# Tuning an antibody against a BIG2 domain

The surface covered by this antibody Fv combines strands bearing acidic side chains and threonines with loops rich in proline, glycine and hydrophobic residues. It belongs to a BIG2 domain-containing protein from Acidobacteriota.

Target sequence: MNRKGLRFLGAFATLLYMLALAGCGHDQQLTSITVEPNTEDFGFPDPSLQVQLRALGHYIHPPVTKDITDQVTWATNTAAVATVSATGLLAPGGAACGDAQITATVRTNHSTADRPSTGAIITGSMTATVECP

Starting antibody: VH: QVQLVQSGAEVKKPGSSVKVSCKASGGTSSNPADSWVRQAPGQGLEYLGWIYVLFGYTKYNEKFKGRVTITADKSTSTAYMELSSLRSEDTAVYYCARTERLKGIRSYYPEYWGQGTMVTVSS VL: DVVMTQSPLSLPVTLGQPASISCRSSQSLVTSTGNTYLYWFQQRPGQSPRRLIYKVSNRDSGVPDRFSGSGSGTDFTLKISRVEAEDVGVYYCMQKKHEPGTFGQGTKLEIK

The predicted pose of the binder on its target:
């Protein structure tokens, strides 16, 4: 192997190694959120009913699932039917029956090789129900 | 198990009001719901409204908006339905019904009915 | 209001024979969580109504297994596999998906 071929082979191996490091360990990207349970039927509500929700973040690079319950923003579209705390504690609202959608939202600040940081919004949801008498 | 006993029959003049009581005994639920239904002679069933007793939240059939009031007294286990501005077409049997939440059971809510209260509206 | 339409309105049945009552709603009774709020009631002569079936197909406690409910969406059926003398009365379907709750017209079951 001549000196040009050896330097070329070494530079090529160094470039492949650096590309492998850049593609595999630098950034995880949140792609979706799953809320557990996905549904909750309170039936006829009791003020003492409380359900702790979990938010599971699904990441790539590498594929992994993490519990991000304390990192999401929890919201309800109908607080009269069902409320959710900042920690994901779900309870009947006590002022209406029917359905409420509960959302878990993350605004990403993460830069990735695949995706420029723009503050993407990732949302998962679940449905809470209070039965009408 | 649960027994619902309603107040006695009433004869009323047009323009007056009636208040029907419904006393529950034997129940164990911490959060019952009480519903009111009427049946005109020879006719079907018609919802008036309901109350979640613990929350005090009520819902009324818009047909009766402004004329019906549903309340509950937790200390006596008694629900009330008041219908005002009575008309001859309000002549009916009035039923109360209670749905109870059993502790530790989420798939079944037993439902009980009162014996009915005849309200007659005539001049 | 949601209109509940029953068929037939009068149902004479020979003792020991099956009976079938149809109920159709003017709107879907299915919630976003997958529950269907369709109920069946029995009113025997001179008595208060009694719930037989809750949420389409579930028998209330103490209801004989000869009663069964089925259906989906807007079309529902109550079946009695073998009619007994105690089954005489009026049967109502009822919905609680849409406020106010509404009943069908009733089906009067009589023994021939």
């Amino acid at each position: 192997m001549n000196r040009k071929g050896l330097r070329f082979l070494g530079a090529f191996a160094t470039l492949l190694y650096m590309l492998a490091l850049a593609g595999c360990g630098h950034d995880q990207q949140l792609t979706s959120i799953t809320v557990e349970p996905n549904t909750e039927d309170f039936g006829f509500p009791d003020p003492s009913l409380q359900v702790q929700l979990r938010a599971l973040g699904h990441y790539i690079h590498p594929p992994v699932t993490k519990d991000i319950t304390d990192q999401v923003t929890w919201a309800t579209n109908t607080a009269a039917v069902a409320t959710v705390s900042a920690t994901g504690l779900l309870a009947p609202g006590g002022a209406a029956c029917g359905d409420a959608q509960i959302t878990a939202t993350v605004r990403t600040n993460h830069s990735t090789a695949d995706r420029p940081s723009t503050g993407a919004i990732i949302t998962g949801s679940m449905t809470a129900t209070v039965e009408c008498p | 198990q649960v027994q619902l006993v309603q107040s006695g029959a009433e004869v009323k003049k047009p323009g007056s009001s009636v208040k029907v009581s419904c006393k529950a005994s034997g129940g164990t639920s911490s959060n019952p719901a009480d519903s009111w239904v009427r049946q005109a002679p020879g006719q079907g069933l018609e919802y008036l409204g309901w109350i979640y007793v613990l929350f005090g939240y009520t819902k009324y059939n818009e047909k009766f908006k402004g004329r019906v009031t549903i309340t509950a007294d937790k200390s006596t286990s008694t629900a009330y339905m008041e219908l005002s501005s009575l008309r001859s077409e309000d002549t009916a049997v009035y039923y109360c019904a209670r749905t109870e939440r059993l502790k530790g059971i989420r798939s079944y809510y037993p439902e009980y009915w009162g014996q009915g209260t005849m309200v007659t509206v005539s001049s | 209001d949601v209109v509940m339409t029953q068929s037939p309105l009068s149902l004479p049945v020979t003792l020991g024979q099956p009976a079938s009552i149809s109920c159709r709603s003017s709107q879907s009774l299915v919630t976003s969580t997958g529950n269907t709020y369709l109920y069946w009631f029995q009113q025997r002569p001179g008595q208060s109504p009694r719930r037989l079936i809750y949420k389409v197909s579930n028998r209330d406690s103490g209801v004989p297994d000869r009663f069964s409910g089925s259906g989906s969406g807007t079309d529902f059926t109550l079946k009695i596999s073998r009619v007994e003398a105690e089954d005489v009365g009026v049967y109502y379907c009822m919905q609680k998906k849409h406020e106010p709750g509404t009943f069908g017209q009733g089906t009067k079951l009589e023994i021939k």

All structures and binding effects here were computed, not measured, and may be mistaken. H: and L: mark the antibody's heavy and light chains, and unprefixed residues belong to the target. Numbering runs sequentially along each chain. Each variant was compared with the parent, the best design up to that point.

## H:tyrosine 57 to tryptophan

Tryptophan at this CDR-H2 position was predicted to be harmless, and the parent stayed. H:Tyr57 had rested against Ala95 and Ala96. The larger ring kept that packing, reached Gly94 and hydrogen-bonded to its backbone, but the extra contact brought no clear advantage.

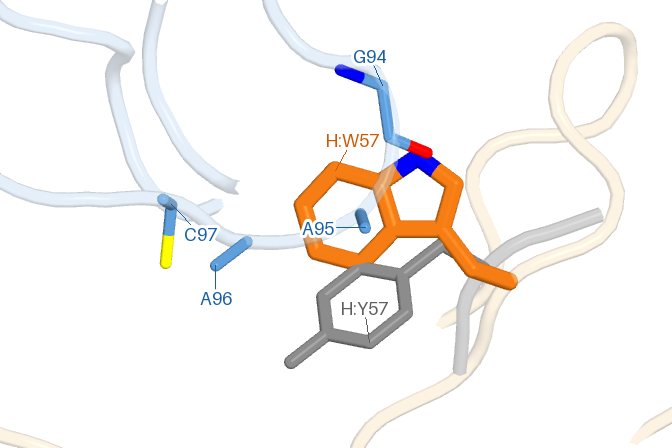
H:tyrosine 57 to tryptophan beside Gly94, Ala95 and Ala96, with the old side chain gray, the new one orange and target residues blue. Only one of the repeated predictions is pictured each time, with dashes for its possible hydrogen bonds; the discussion ignores those that don't recur across predictions.

## H:tyrosine 52 to tryptophan, H:arginine 101 to serine and L:threonine 33 to leucine

Together these mutations were predicted to be neutral and were not kept. In CDR-H2, H:Trp52 still covered Phe44, Pro45 and Val130, but lost Pro133 and the hydrogen bond to the Glu131 backbone. In CDR-H3, H:Ser101 gave up arginine's bonds to the Phe42 and Phe44 backbone. In CDR-L1, L:Leu33 traded a hydrogen bond to Thr129 for broader packing across the strands. Gains and losses may have cancelled.

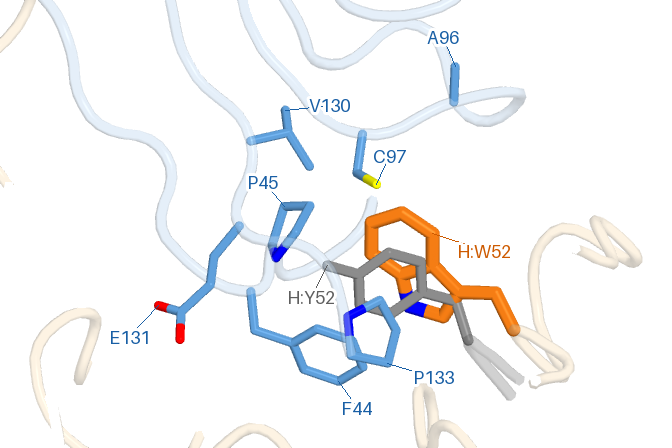
H:tyrosine 52 to tryptophan, with Phe44, Pro45, Val130, Glu131 and Pro133.

## L:tyrosine 37 to asparagine

Asparagine here in CDR-L1 was predicted to be harmless but did not displace the parent. The tyrosine had lain against Glu131, which the shorter amide only grazed, and H:Tyr109 also lost touch with that glutamate. A new hydrogen bond from L:Thr33 to Asp41 may have compensated.

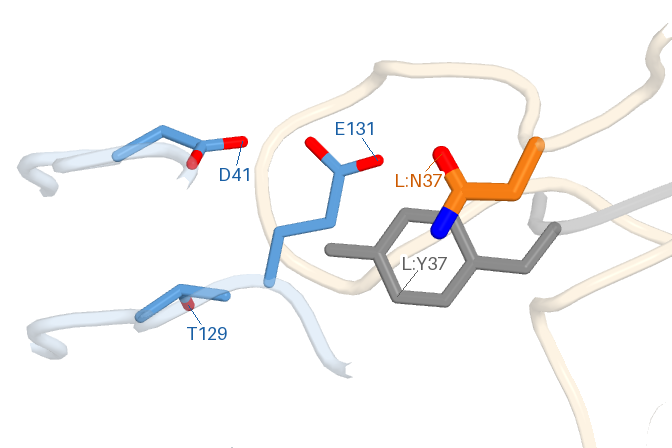
L:tyrosine 37 to asparagine near Asp41, Thr129 and Glu131.

## H:tyrosine 52 to glycine

Removing this side chain was predicted to destabilize the complex, so tyrosine stayed. It had touched Phe44, Pro45, Val130 and Pro133 while bonding to the Glu131 backbone, whereas glycine made no lasting contact. H:Leu54 also lost Pro47 and H:Phe55 lost Pro45, suggesting that the ring helped position its neighbors.

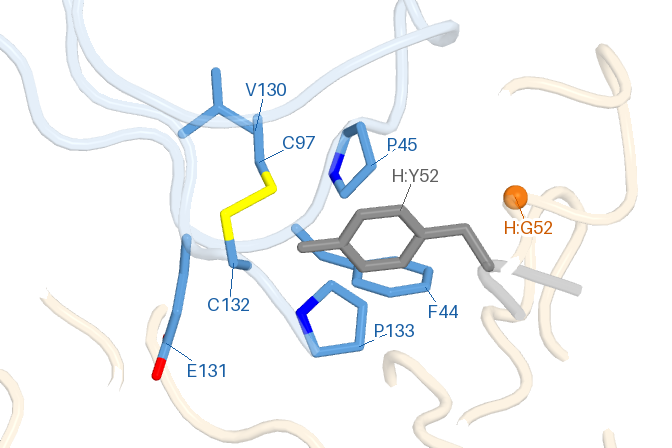
H:tyrosine 52 to glycine, with Phe44, Pro45, Glu131 and Pro133.

## H:asparagine 31 to arginine

Arginine at this CDR-H1 site left predicted stability about the same and was not adopted. It remained against Asp46 but lost asparagine's packing and backbone hydrogen bond with Pro45. Although the charges were complementary, it formed no salt bridge with Asp46. One appeared elsewhere, between L:Lys55 and Asp41.

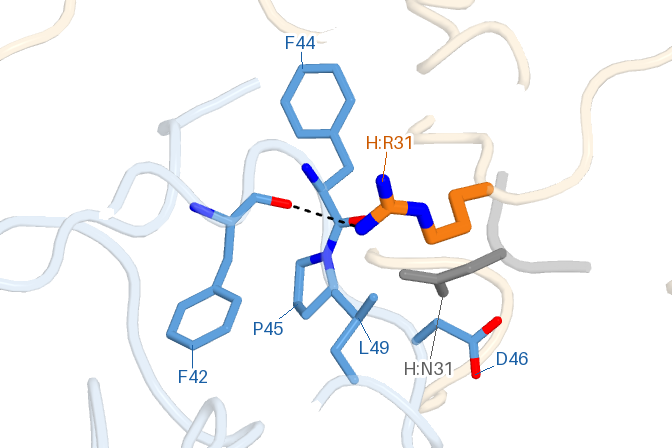
H:asparagine 31 to arginine beside Pro45 and Asp46.

## L:serine 32 to glycine

Glycine here was predicted to stabilize the complex, and this variant became the parent. Serine had hydrogen-bonded to Asp99 through both side chain and backbone, and only the backbone bond remained. Nearby, L:Thr31 gained packing with Thr129 and L:Thr33 with Thr39, while H:Tyr109 bonded to the Phe44 backbone. Glycine's conformational freedom may have let CDR-L1 settle against the strands.

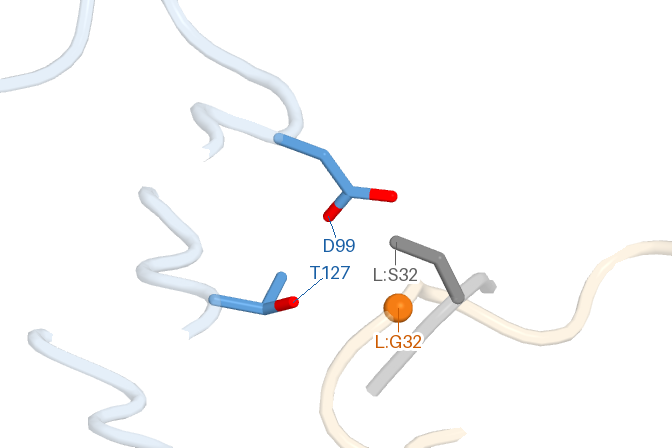
L:serine 32 to glycine, with Asp99 and Thr127.

## H:alanine 33 to valine, H:arginine 101 to tyrosine and L:asparagine 35 to aspartate

This combination was predicted to be very harmful and was discarded. H:Val33, in CDR-H1, touched Phe44 and Pro133 as alanine had. H:Tyr101 leaned on Phe44 without arginine's backbone hydrogen bonds. In CDR-L1, L:Asp35 replaced a hydrogen bond to Asp41 with a negative charge beside that acid. Repulsion and lost hydrogen bonds were both plausible causes, though neither was tested alone.

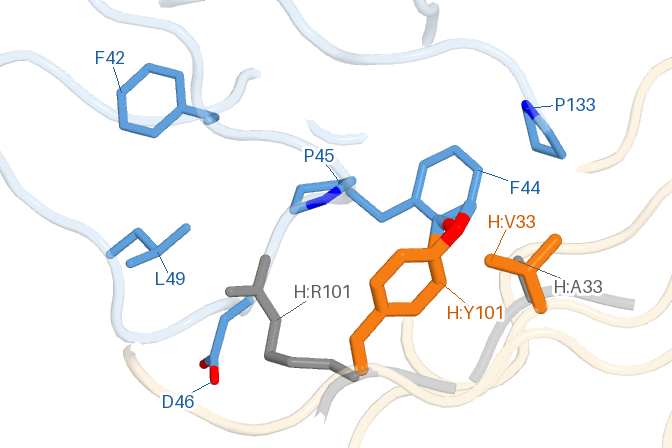
H:arginine 101 to tyrosine and H:alanine 33 to valine, with Phe42, Phe44 and Pro133.

## H:leucine 54 to tyrosine

Tyrosine at this CDR-H2 position was predicted to be harmless, leaving the parent in place. Like leucine it met Pro47, and the larger ring found no additional partner. Elsewhere, contacts with Gly94 and Cys132 lapsed.

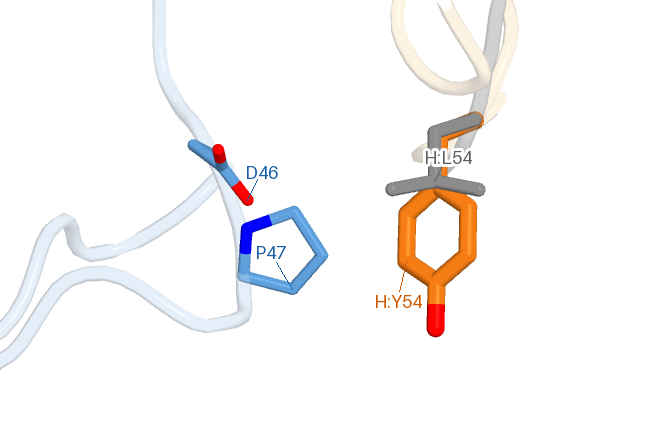
H:leucine 54 to tyrosine beside Asp46 and Pro47.

## H:serine 35 to threonine, H:threonine 99 to valine and H:tyrosine 109 to asparagine

The prediction for this set was neutral, and it was not carried forward. H:Thr35 in CDR-H1 made firmer contact with Pro133, and H:Val99 in CDR-H3 stayed on Phe44. H:Asn109 kept Phe44 packing but lost tyrosine's hydrogen bond to that backbone and its contacts with Gly43 and Glu131. New salt bridges, H:Arg101 to Asp46 and L:Lys96 to Glu131, may have offset these losses and others in CDR-H2.

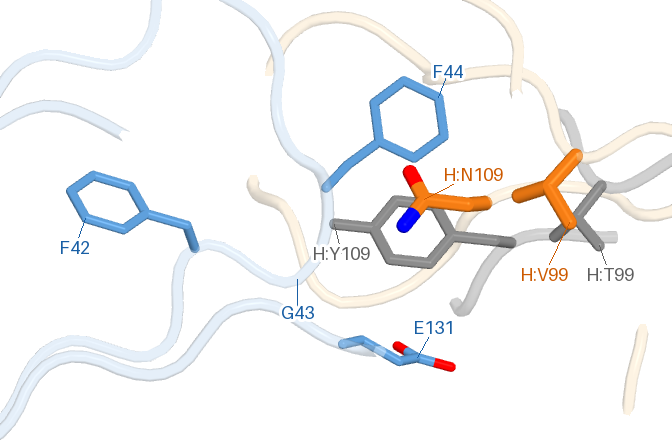
H:tyrosine 109 to asparagine and H:threonine 99 to valine, with Gly43, Phe44 and Glu131.

## H:arginine 101 to valine, H:arginine 106 to glutamine and L:threonine 31 to lysine

These mutations were predicted to destabilize the complex greatly and were dropped. H:Val101 touched Phe44, but its side chain could not donate hydrogen bonds to the target backbone. H:Gln106 lost the salt bridge to Glu40 and found no stable partner. L:Lys31 lay against Asp99, whereas threonine had met Thr129. Stripping polar anchors from CDR-H3 probably hurt, though each mutation's share was unresolved.

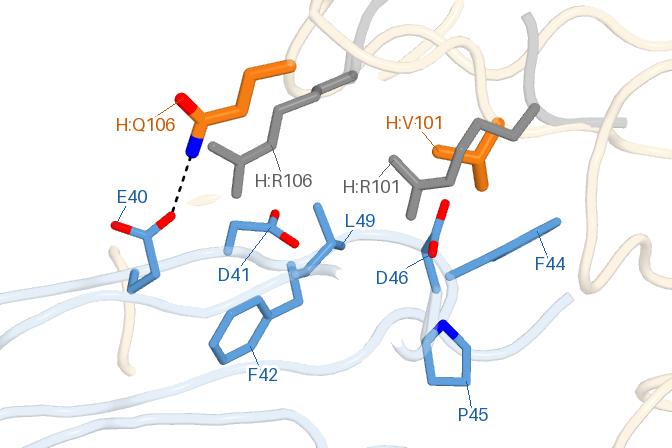
H:arginine 101 to valine and H:arginine 106 to glutamine, with Glu40, Phe42 and Phe44.

## H:threonine 99 to isoleucine, H:arginine 101 to asparagine and L:threonine 33 to serine

This variant was predicted to be helpful, and all three mutations entered the parent. H:Ile99 extended hydrophobic contact from Phe44 to Pro133. H:Asn101 lost the backbone bond to Phe42 but preserved the one to Phe44. L:Ser33 shed threonine's packing on the strands while still bonding to Thr129. Added hydrophobic reach with key hydrogen bonds intact could explain the gain, but no single mutation could be credited.

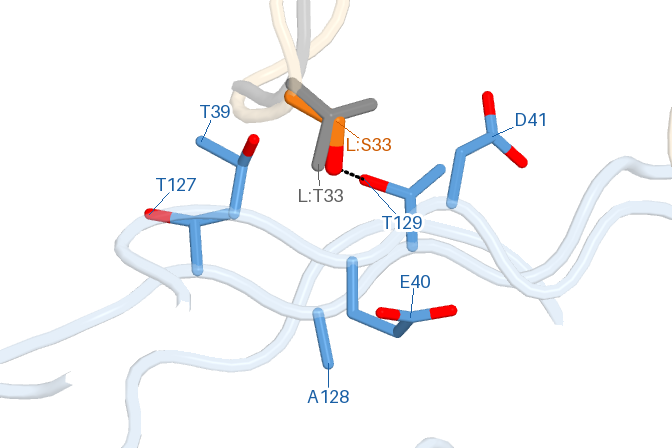
L:threonine 33 to serine, with Thr39, Glu40, Thr127 and Thr129.

## H:tyrosine 52 to leucine

Leucine here was predicted to be harmful, and the parent was retained. It touched Phe44 and Pro45 but lost Val130, Pro133 and the Glu131 backbone bond. H:Asn101 also lost its bond to Phe44. Since the earlier tryptophan variant had tolerated losing the Glu131 bond, albeit alongside other mutations, a broad aromatic surface may have mattered more than the hydroxyl.

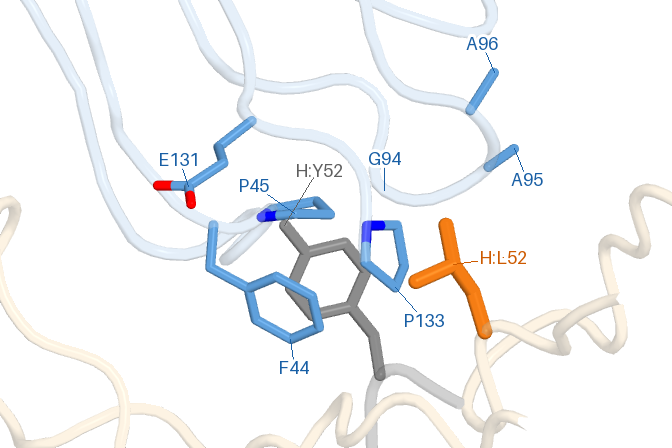
H:tyrosine 52 to leucine, with Phe44, Pro45, Glu131 and Pro133.

## H:tyrosine 57 to methionine

Methionine was predicted to be harmless here and was not kept. It lost a hydrogen bond to the Ala95 backbone but lay along Gly94, Ala95 and Ala96. Taken with the tryptophan result, this suggested that the target loop accepted various large hydrophobic side chains.

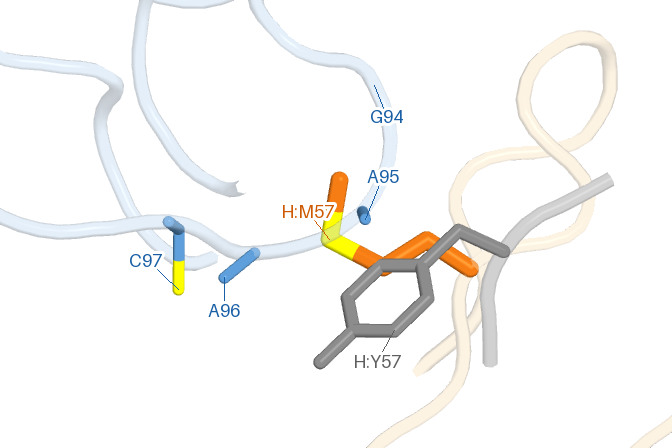
H:tyrosine 57 to methionine beside Gly94, Ala95 and Ala96.

## L:tyrosine 37 to methionine

Methionine at this position was predicted to stabilize the complex and was kept. It retained packing with Glu131 but gave up Thr129 and a hydrogen bond to Asp41, and L:Tyr39 lost its bond to Glu131. These losses did not explain the improvement.

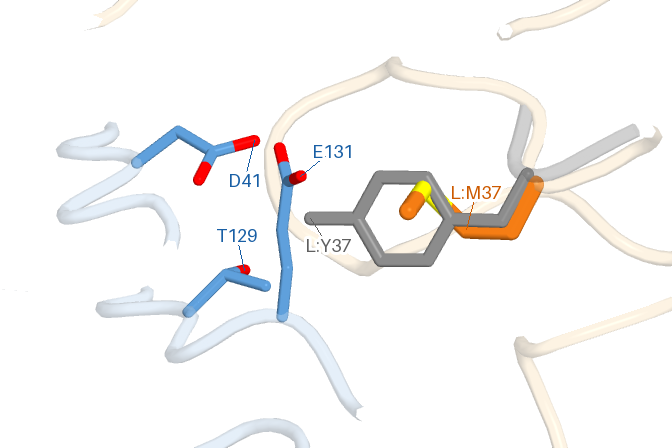
L:tyrosine 37 to methionine near Asp41, Thr129 and Glu131.

## The resulting design

The best design carried H:Ile99, H:Asn101, L:Gly32, L:Ser33 and L:Met37. It was predicted to be far better than the starting antibody, and its interface was modelled with confidence.

Final antibody: VH: QVQLVQSGAEVKKPGSSVKVSCKASGGTSSNPADSWVRQAPGQGLEYLGWIYVLFGYTKYNEKFKGRVTITADKSTSTAYMELSSLRSEDTAVYYCARIENLKGIRSYYPEYWGQGTMVTVSS VL: DVVMTQSPLSLPVTLGQPASISCRSSQSLVTGSGNTMLYWFQQRPGQSPRRLIYKVSNRDSGVPDRFSGSGSGTDFTLKISRVEAEDVGVYYCMQKKHEPGTFGQGTKLEIK

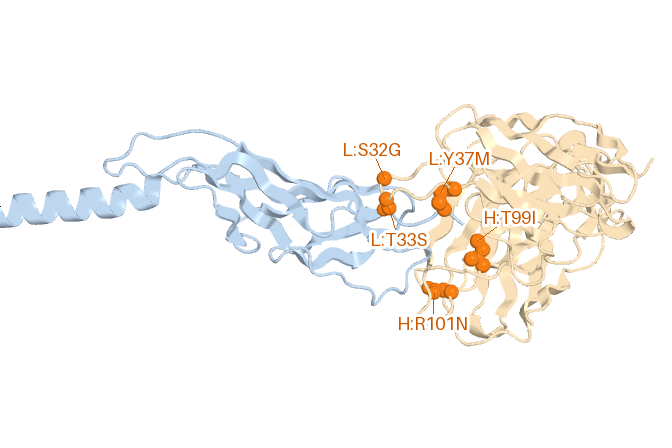
The final complex, with the target pale blue, the antibody pale orange and the mutated side chains as orange spheres.

## What this target wants from a binder

The predictions favor hydrophobic cover over Phe44 and Pro133, with an aromatic ring at H:52 and, in the best design, isoleucine at H:99. H:Trp50 and H:Phe55 extended this cover to Cys97, Pro45 and Pro47, though neither was varied. H:54 and H:57 accepted other bulky side chains without benefit.

Around that patch, the favored designs kept a hydrogen-bond donor at H:101 for the Phe44 backbone, H:Arg106 opposite Glu40, L:Lys55 opposite Glu131 and neutral L:Asn35 beside Asp41. Along the strands, the predictions favor glycine at L:32 and methionine at L:37, with a small hydroxyl side chain at L:33 as part of a helpful combination.

They argue most directly against glycine or leucine at H:52. Evidence from combined mutations also cautions against an acid beside Asp41, losing the Glu40 salt bridge, and valine or tyrosine at H:101.